Interviewer: Which surface of the target does this binder cover?

Designer: A leucine-rich helical stretch near the N-terminus of a polymerase nucleotidyl transferase domain-containing protein from Sulfolobales, plus neighbouring loops bearing hydrophobic and acidic side chains. All structures and binding effects here are computed, not measured.

Interviewer: The target sequence is: MRARNVSDAWKRFSLLSDLLELYKNEETQFKEYVSYLCERNYTVILFGSRARGDYKIYSDYDLLVIGEEMPKLPPTDAIELHFVKKEKLEDKIREFNTIVIDAFYEGKVICDKLNIYEDNKRKVLEKIKGLKRVKEGWVRENQH

The 63-residue minibinder, our first template, is: MSEMERLLKSEKGRVVVEYIFKAYERSGITEVDPKAFKKALRAVLKILAANGDNLSALKAAIQ

Folding the sequences together gives this model.
Amino acid sequence: MRARNVSDAWKRFSLLSDLLELYKNEETQFKEYVSYLCERNYTVILFGSRARGDYKIYSDYDLLVIGEEMPKLPPTDAIELHFVKKEKLEDKIREFNTIVIDAFYEGKVICDKLNIYEDNKRKVLEKIKGLKRVKEGWVRENQH
Amino acid sequence: MSEMERLLKSEKGRVVVEYIFKAYERSGITEVDPKAFKKALRAVLKILAANGDNLSALKAAIQ
Repeated sequence: MRARNVSDAWKRFSLLSDLLELYKNEETQFKEYVSYLCERNYTVILFGSRARGDYKIYSDYDLLVIGEEMPKLPPTDAIELHFVKKEKLEDKIREFNTIVIDAFYEGKVICDKLNIYEDNKRKVLEKIKGLKRVKEGWVRENQH
Repeated sequence: MSEMERLLKSEKGRVVVEYIFKAYERSGITEVDPKAFKKALRAVLKILAANGDNLSALKAAIQ
């Protein structure tokens, strides 16, 4: 009646094939979504493991999207969207919002239609002076 | 064999998949939606990665 092991649970062979196809489509869905954003008035930064190069096949695509209005939601659960209104960006840096700090520190700008990337990268680099990136976040350099 | 297929056939993959199927059984779910399963799979793998891929808790949970 119920599955006893992994082999029994795969009795519907199409499930494995369907899963593999869904993962295969993720990169295409990511590229299409980013292209959609970059045709509009946004600044888009890829950050996290995919920007650092230490990602796994199942890792999220972490996006910081800056603009006037929240964009349509991503087409896949593989994309983790972080939206910041343009007028709130400086406040987020001042408050040391770790998503924003990480995105400018380690991220790769995909497009910058707002022409704000270079100025705000400099602000972030100034904000993190005397700090170092560790696994848990940011700590002062005189700490373990 | 794709990287994802290799992952699913590894010990880690087998434990995670069995954990999710056990949760489905306990919830009375008899039809597996591939998109929902993929979402669950990603969530569990992310939690494992955050904890050094330690399978002990998952193995205990599927007993």

Does V17Y/F21L/K59R weaken or strengthen their association?

Designer: Binder V17 rests on target W10, and F21 on target A9 and L15, while K59 has no steady contact. Predicted association weakens sharply. No reliable pose emerges, so contacts cannot explain the loss.

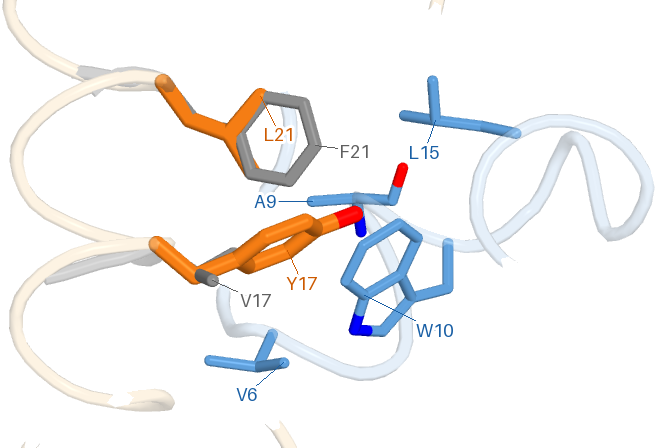
F21L and V17Y on the template's pose, with old side chains gray, new ones orange, and target V6, A9, W10 and L15 blue. These views use one predicted model apiece and draw its polar contacts as dashes; only those that persist from model to model count as bonds in the text.

Interviewer: Can S2M/K39Y/L45Y be regarded as beneficial?

Designer: Binder S2 and K39 graze target L20 and D77 respectively, and L45 lies against target Y58. The design is predicted to be highly detrimental. Tyrosine might crowd Y58, though no substitution is tested alone.

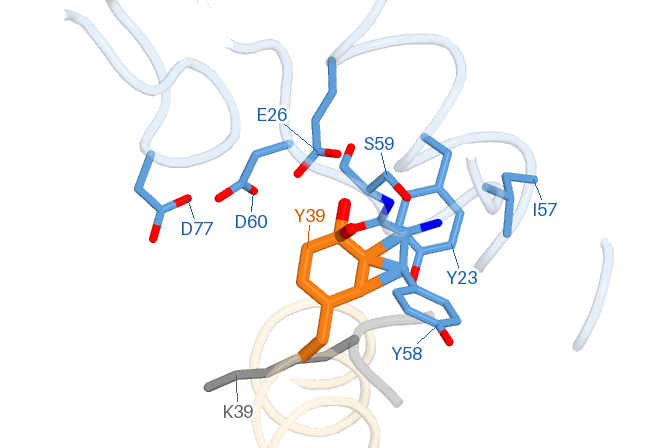
K39Y with target E26, Y58 and D77.

Interviewer: Is R14H/P34A/K46R a weaker or stronger partner?

Designer: Binder R14 brushes target V6, P34 meets target L15 and D18, and K46 forms salt bridges with target D60 and E80. Much weaker, the prediction says. Arginine keeps the charge, so altered geometry or the loss of proline's rigidity may matter.

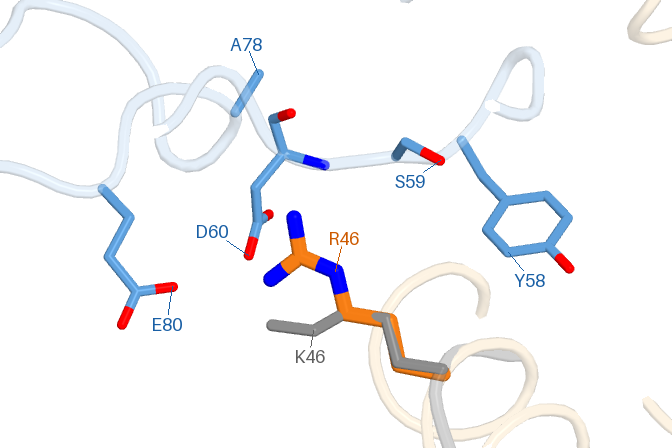
K46R on the template's pose, with target D60 and E80.

Interviewer: Real talk, is E3G/L7Y/E18A bad news for binding?

Designer: Binder E3 and L7 cover target I57 and Y58, and E18 skims target V6. Yes, predicted binding suffers badly. Glycine may loosen the first helix, or tyrosine may fit poorly against the target loop.

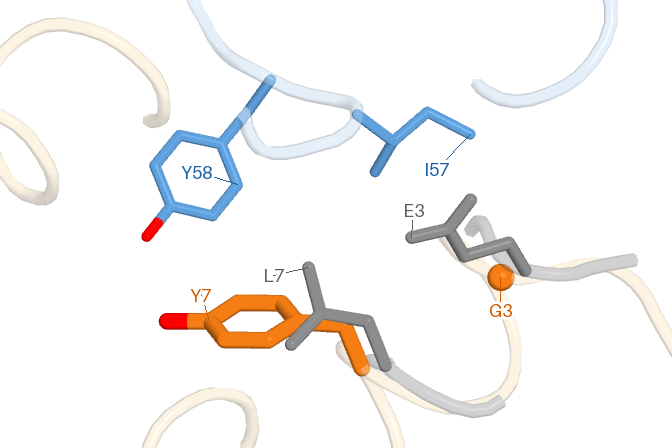
L7Y and E3G with target I57 and Y58.

Interviewer: Does P34L/F37L weaken or strengthen association?

Designer: At the start of the binder's third helix, P34 touches target L15 and D18, and F37 touches target L19. Modelled association weakens greatly. The leucines remain hydrophobic, which suggests that shape matters too.

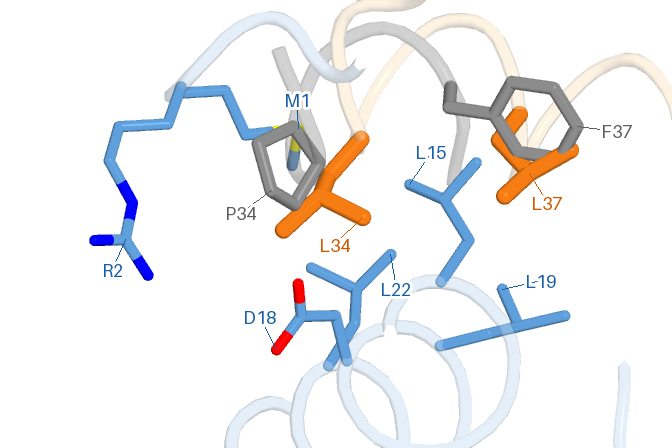
P34L and F37L with target L15, D18 and L19.

Interviewer: Is E18D/A49V beneficial for engagement?

Designer: Binder E18 and A49 only just reach target V6 and Y58. No, it is computed to be very detrimental. Such light contacts don't explain that, although both new residues suit helices less well.

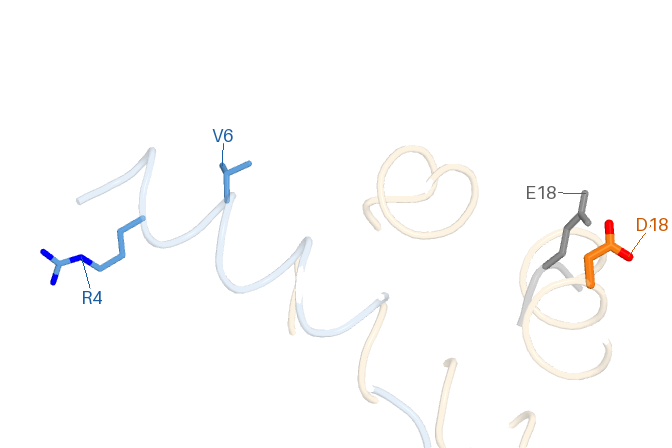
E18D with target R4 and V6.

Interviewer: Does E3P/R14S/R42K make a weaker or stronger partner?

Designer: Binder E3 meets target I57, and R14 grazes target V6. Binder R42 pairs with target E26 and D77, rests on A78, and hydrogen-bonds to the backbone of Y58 and S59. A far weaker partner is predicted. Lysine probably cannot reproduce arginine's network, and proline may disturb the first helix.

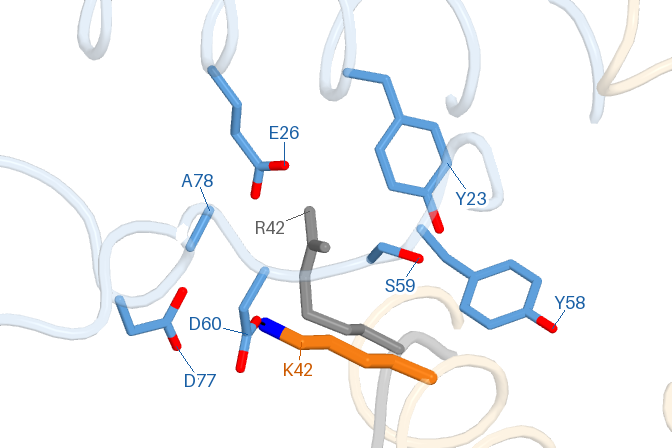
R42K with target E26, Y58, S59 and D77.

Interviewer: Is L8E/L41V bad news?

Designer: Binder L8 sits against target L16, and L41 against target Y23. Yes, expected binding falls steeply. A charge beside leucine and a shorter side chain beside tyrosine could both spoil hydrophobic packing.

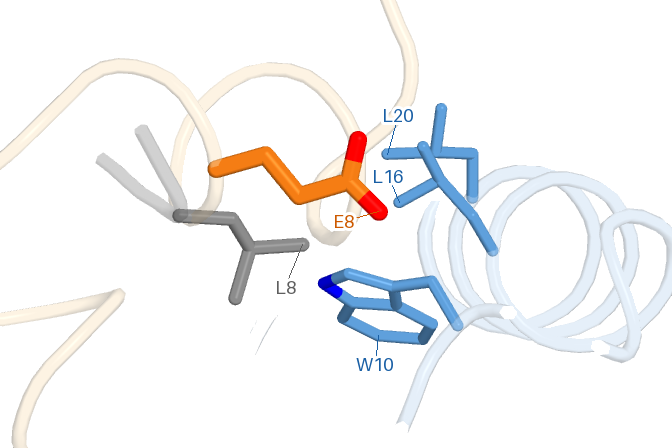
L8E on the template's pose, with target W10, L16 and L20.

Interviewer: What does R14W/V17I/K46N do to association?

Designer: Binder R14 skims target V6, V17 contacts target W10, and K46 pairs with target D60 and E80. It weakens it severely in the prediction. Asparagine cannot keep those salt bridges, which is one possible cause.

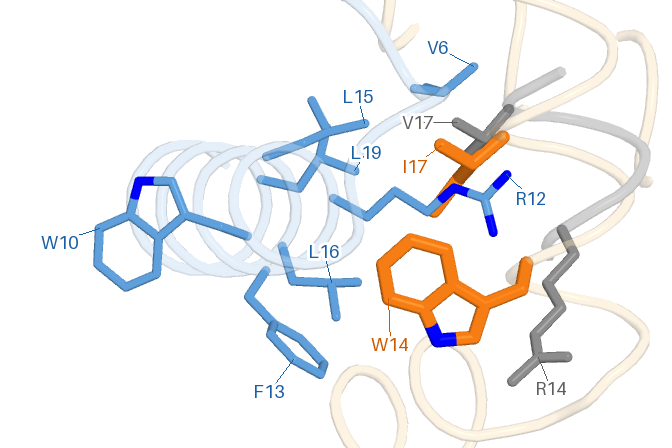
R14W and V17I with target V6, W10 and L15.

Interviewer: Can E3F/F37W/K38R be called beneficial?

Designer: Binder E3 touches target I57, and F37 target L19. Binder K38 lies along target L22 and Y23 and forms salt bridges with E26 and D77. No, predicted engagement is far poorer. All three side chains grow, so crowding is plausible.

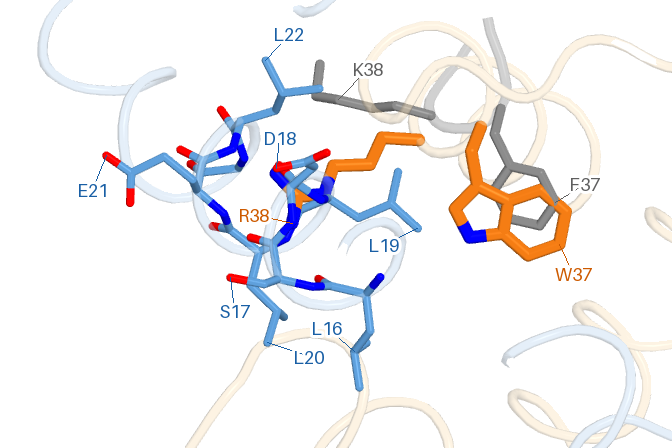
K38R and F37W on the template's pose, with target L19, L22 and Y23.

Interviewer: Is V17Y/K38W a weaker or stronger partner?

Designer: Binder V17 leans on target W10, while K38 spans target L22, Y23, E26 and D77. Much stronger, according to the prediction, and this design becomes the template.

The pose shifts. Binder Y17 meets target R12 and L15, while W38 covers target L19, L22 and E26 and hydrogen-bonds to E26. Tryptophan may suit this spot because its ring can cover leucines while its NH reaches an acid, but the credit belongs to the pair of substitutions.

Elsewhere, binder M4 gains target L19, L7 gains target I57, and E5 moves from target L20 to L16. Binder R42 loses its bonds to target E26 and S59.

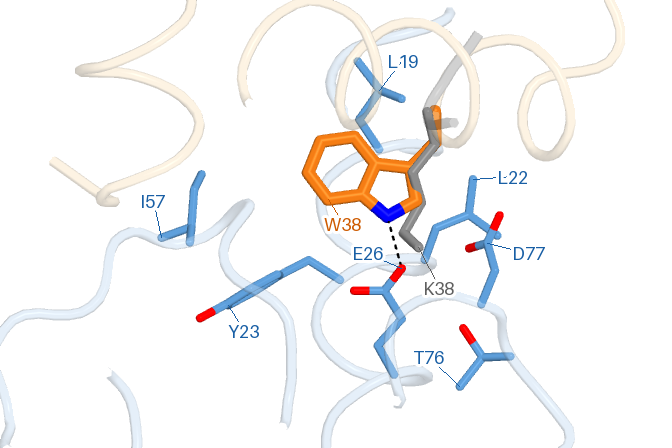
K38W with target L19, L22, Y23 and E26.

Interviewer: Frankly, is F21L/A36K/I47A bad news for binding?

Designer: Binder F21 now only brushes target L15, and A36 and I47 make no lasting target contact. No, good news: predicted binding rises, and this becomes the template.

Binder L21 settles against target A9 and W10. Binder E18 and K22 also reach W10, and Y17 hydrogen-bonds to the backbone of target A9, though P34 loses target L15. The smaller leucine may let the second helix sit closer. Binder K36 and A47 still lack steady target contacts, but could contribute indirectly.

V17Y and F21L also appear in the first design, with K59R and without W38, so their value seems to depend on context.

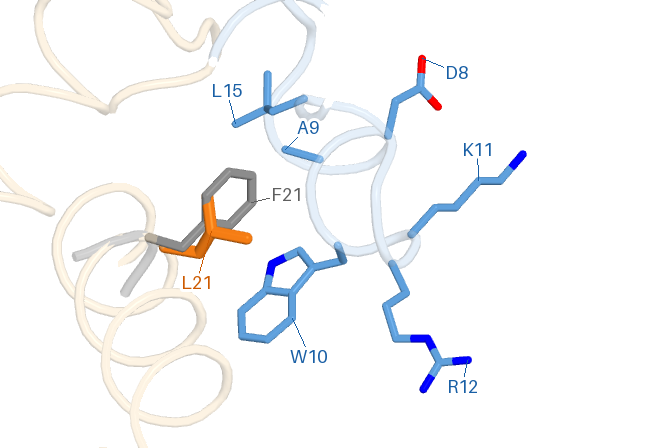
F21L with target A9, W10 and L15.

Interviewer: Does E5Q/Y17F weaken or strengthen association?

Designer: Binder E5 touches target L16, and Y17 rests on target A9 and L15, bonding to the A9 backbone. Predicted association weakens, so the template stays. Binder Q5 keeps target L16, F17 meets target K11, R12 and L15, and V32 stops packing against target R4. Phenylalanine lacks tyrosine's hydroxyl, making the lost hydrogen bond a likely cause, though E5Q may contribute.

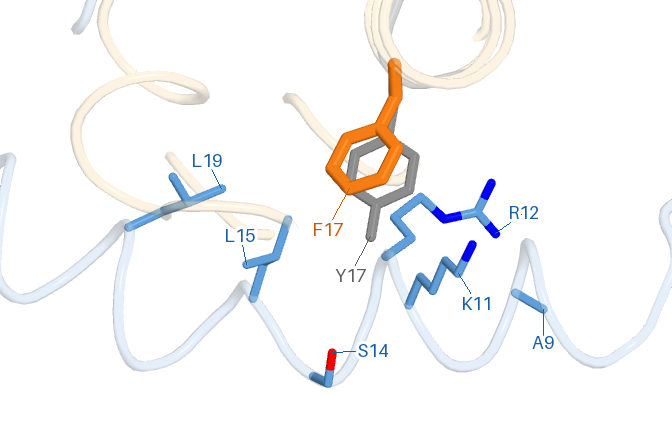
Y17F with target A9, K11, R12 and L15.

Interviewer: Can L41R/R42V be regarded as beneficial?

Designer: Binder L41 grazes target L19. Binder R42 lies against target Y58 and A78 and pairs with D60 and D77. No, it is predicted to be strongly detrimental, with no dependable pose. Valine cannot form salt bridges, and an arginine one position earlier probably faces hydrophobic surface.

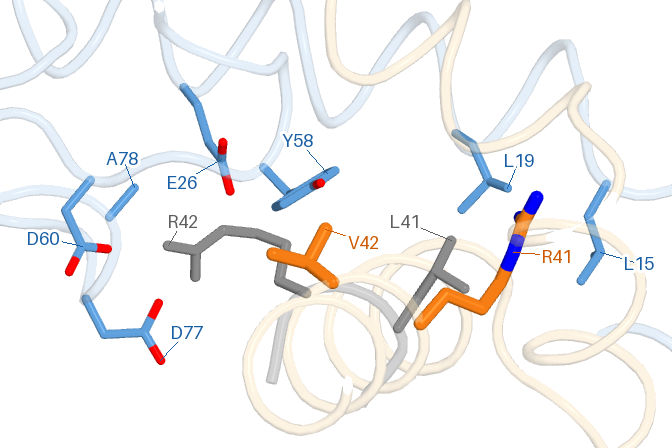
R42V and L41R on the template's pose, with target L19, D60 and D77.

Interviewer: Is M4I/V32Q/K46Y a weaker or stronger partner?

Designer: Binder M4 nestles among target L16, L19, L20 and I57. In the binder's loop, V32 touches target R4 and V6, with a backbone hydrogen bond to R4, while binder K46 pairs with target D60. Far weaker, as modelled. Losing methionine's flexible reach, valine's packing or lysine's charge could each hurt.

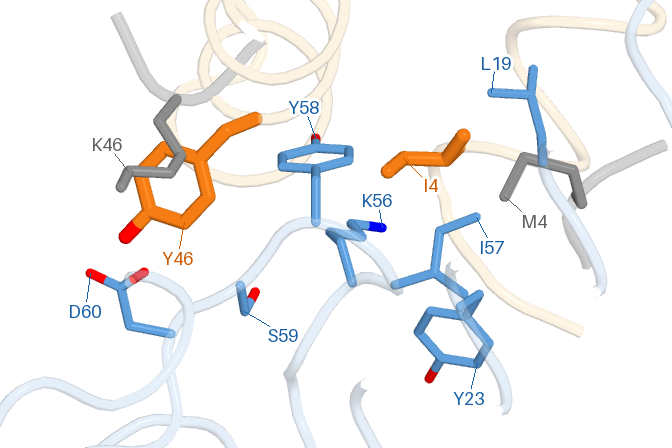
M4I and K46Y on the template's pose, with target L19, I57 and D60.

Interviewer: Is E3Y/L8M/E18R bad news for binding?

Designer: Binder E3, L8 and E18 contact target I57, F13 and W10 respectively. Yes, computed binding suffers heavily. Without a trustworthy pose, the cause remains unclear.

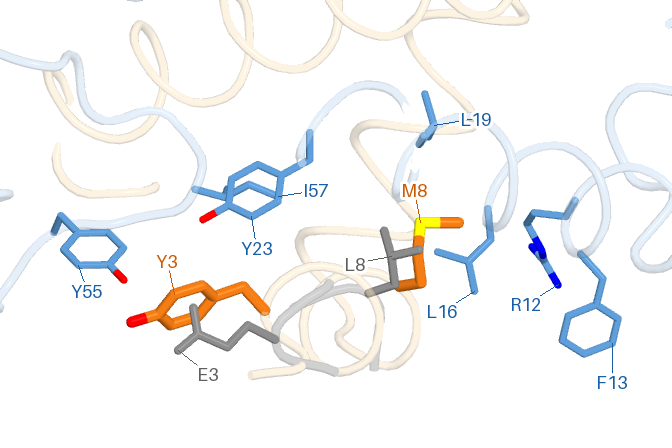
L8M and E3Y with target F13, L16 and I57.

Interviewer: Does L7F/Y17W/P34Y weaken or strengthen association?

Designer: Binder L7 covers target I57 and Y58, Y17 holds target A9 and L15, and P34 meets target M1 and D18. It greatly weakens predicted association. The bulkier rings may not fit together at this interface.

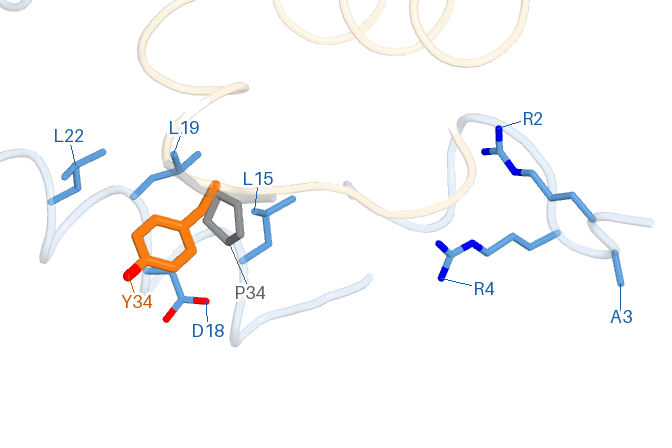
P34Y with target R4, L15 and D18.

Interviewer: Which design is best overall?

Designer: V17Y/F21L/A36K/K38W/I47A, which has a confidently modelled interface and is predicted to bind far better than the start.

Its sequence is: MSEMERLLKSEKGRVVYEYILKAYERSGITEVDPKKFWKALRAVLKALAANGDNLSALKAAIQ

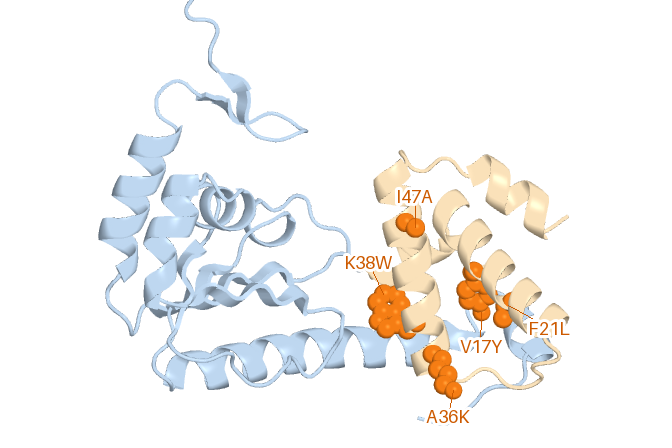
The final complex, with the target pale blue, the binder pale orange and the substituted side chains as orange spheres.

Interviewer: What does this target want from a binder?

Designer: The predictions favor aromatic side chains that also donate hydrogen bonds: binder Y17 at target A9 and L15, and W38 at target L19, L22 and E26. Alongside these, they favor leucine at binder position 21, against target A9 and W10.

The preferred design keeps hydrophobic binder M4, L7, L8, F37 and L45 over the target's leucines, F13, I57 and Y58. Positive binder R42 and K46 face the acidic patch of target D60 and D77, and the backbone of binder T30 and V32 pairs with target V6 and R4.

The predictions disfavor designs that remove those positive charges or the binder's Y17 hydroxyl, replace its P34, enlarge its L7, or put charge at its positions 8 or 41. Every design changes several residues, so these preferences are inferred from combinations.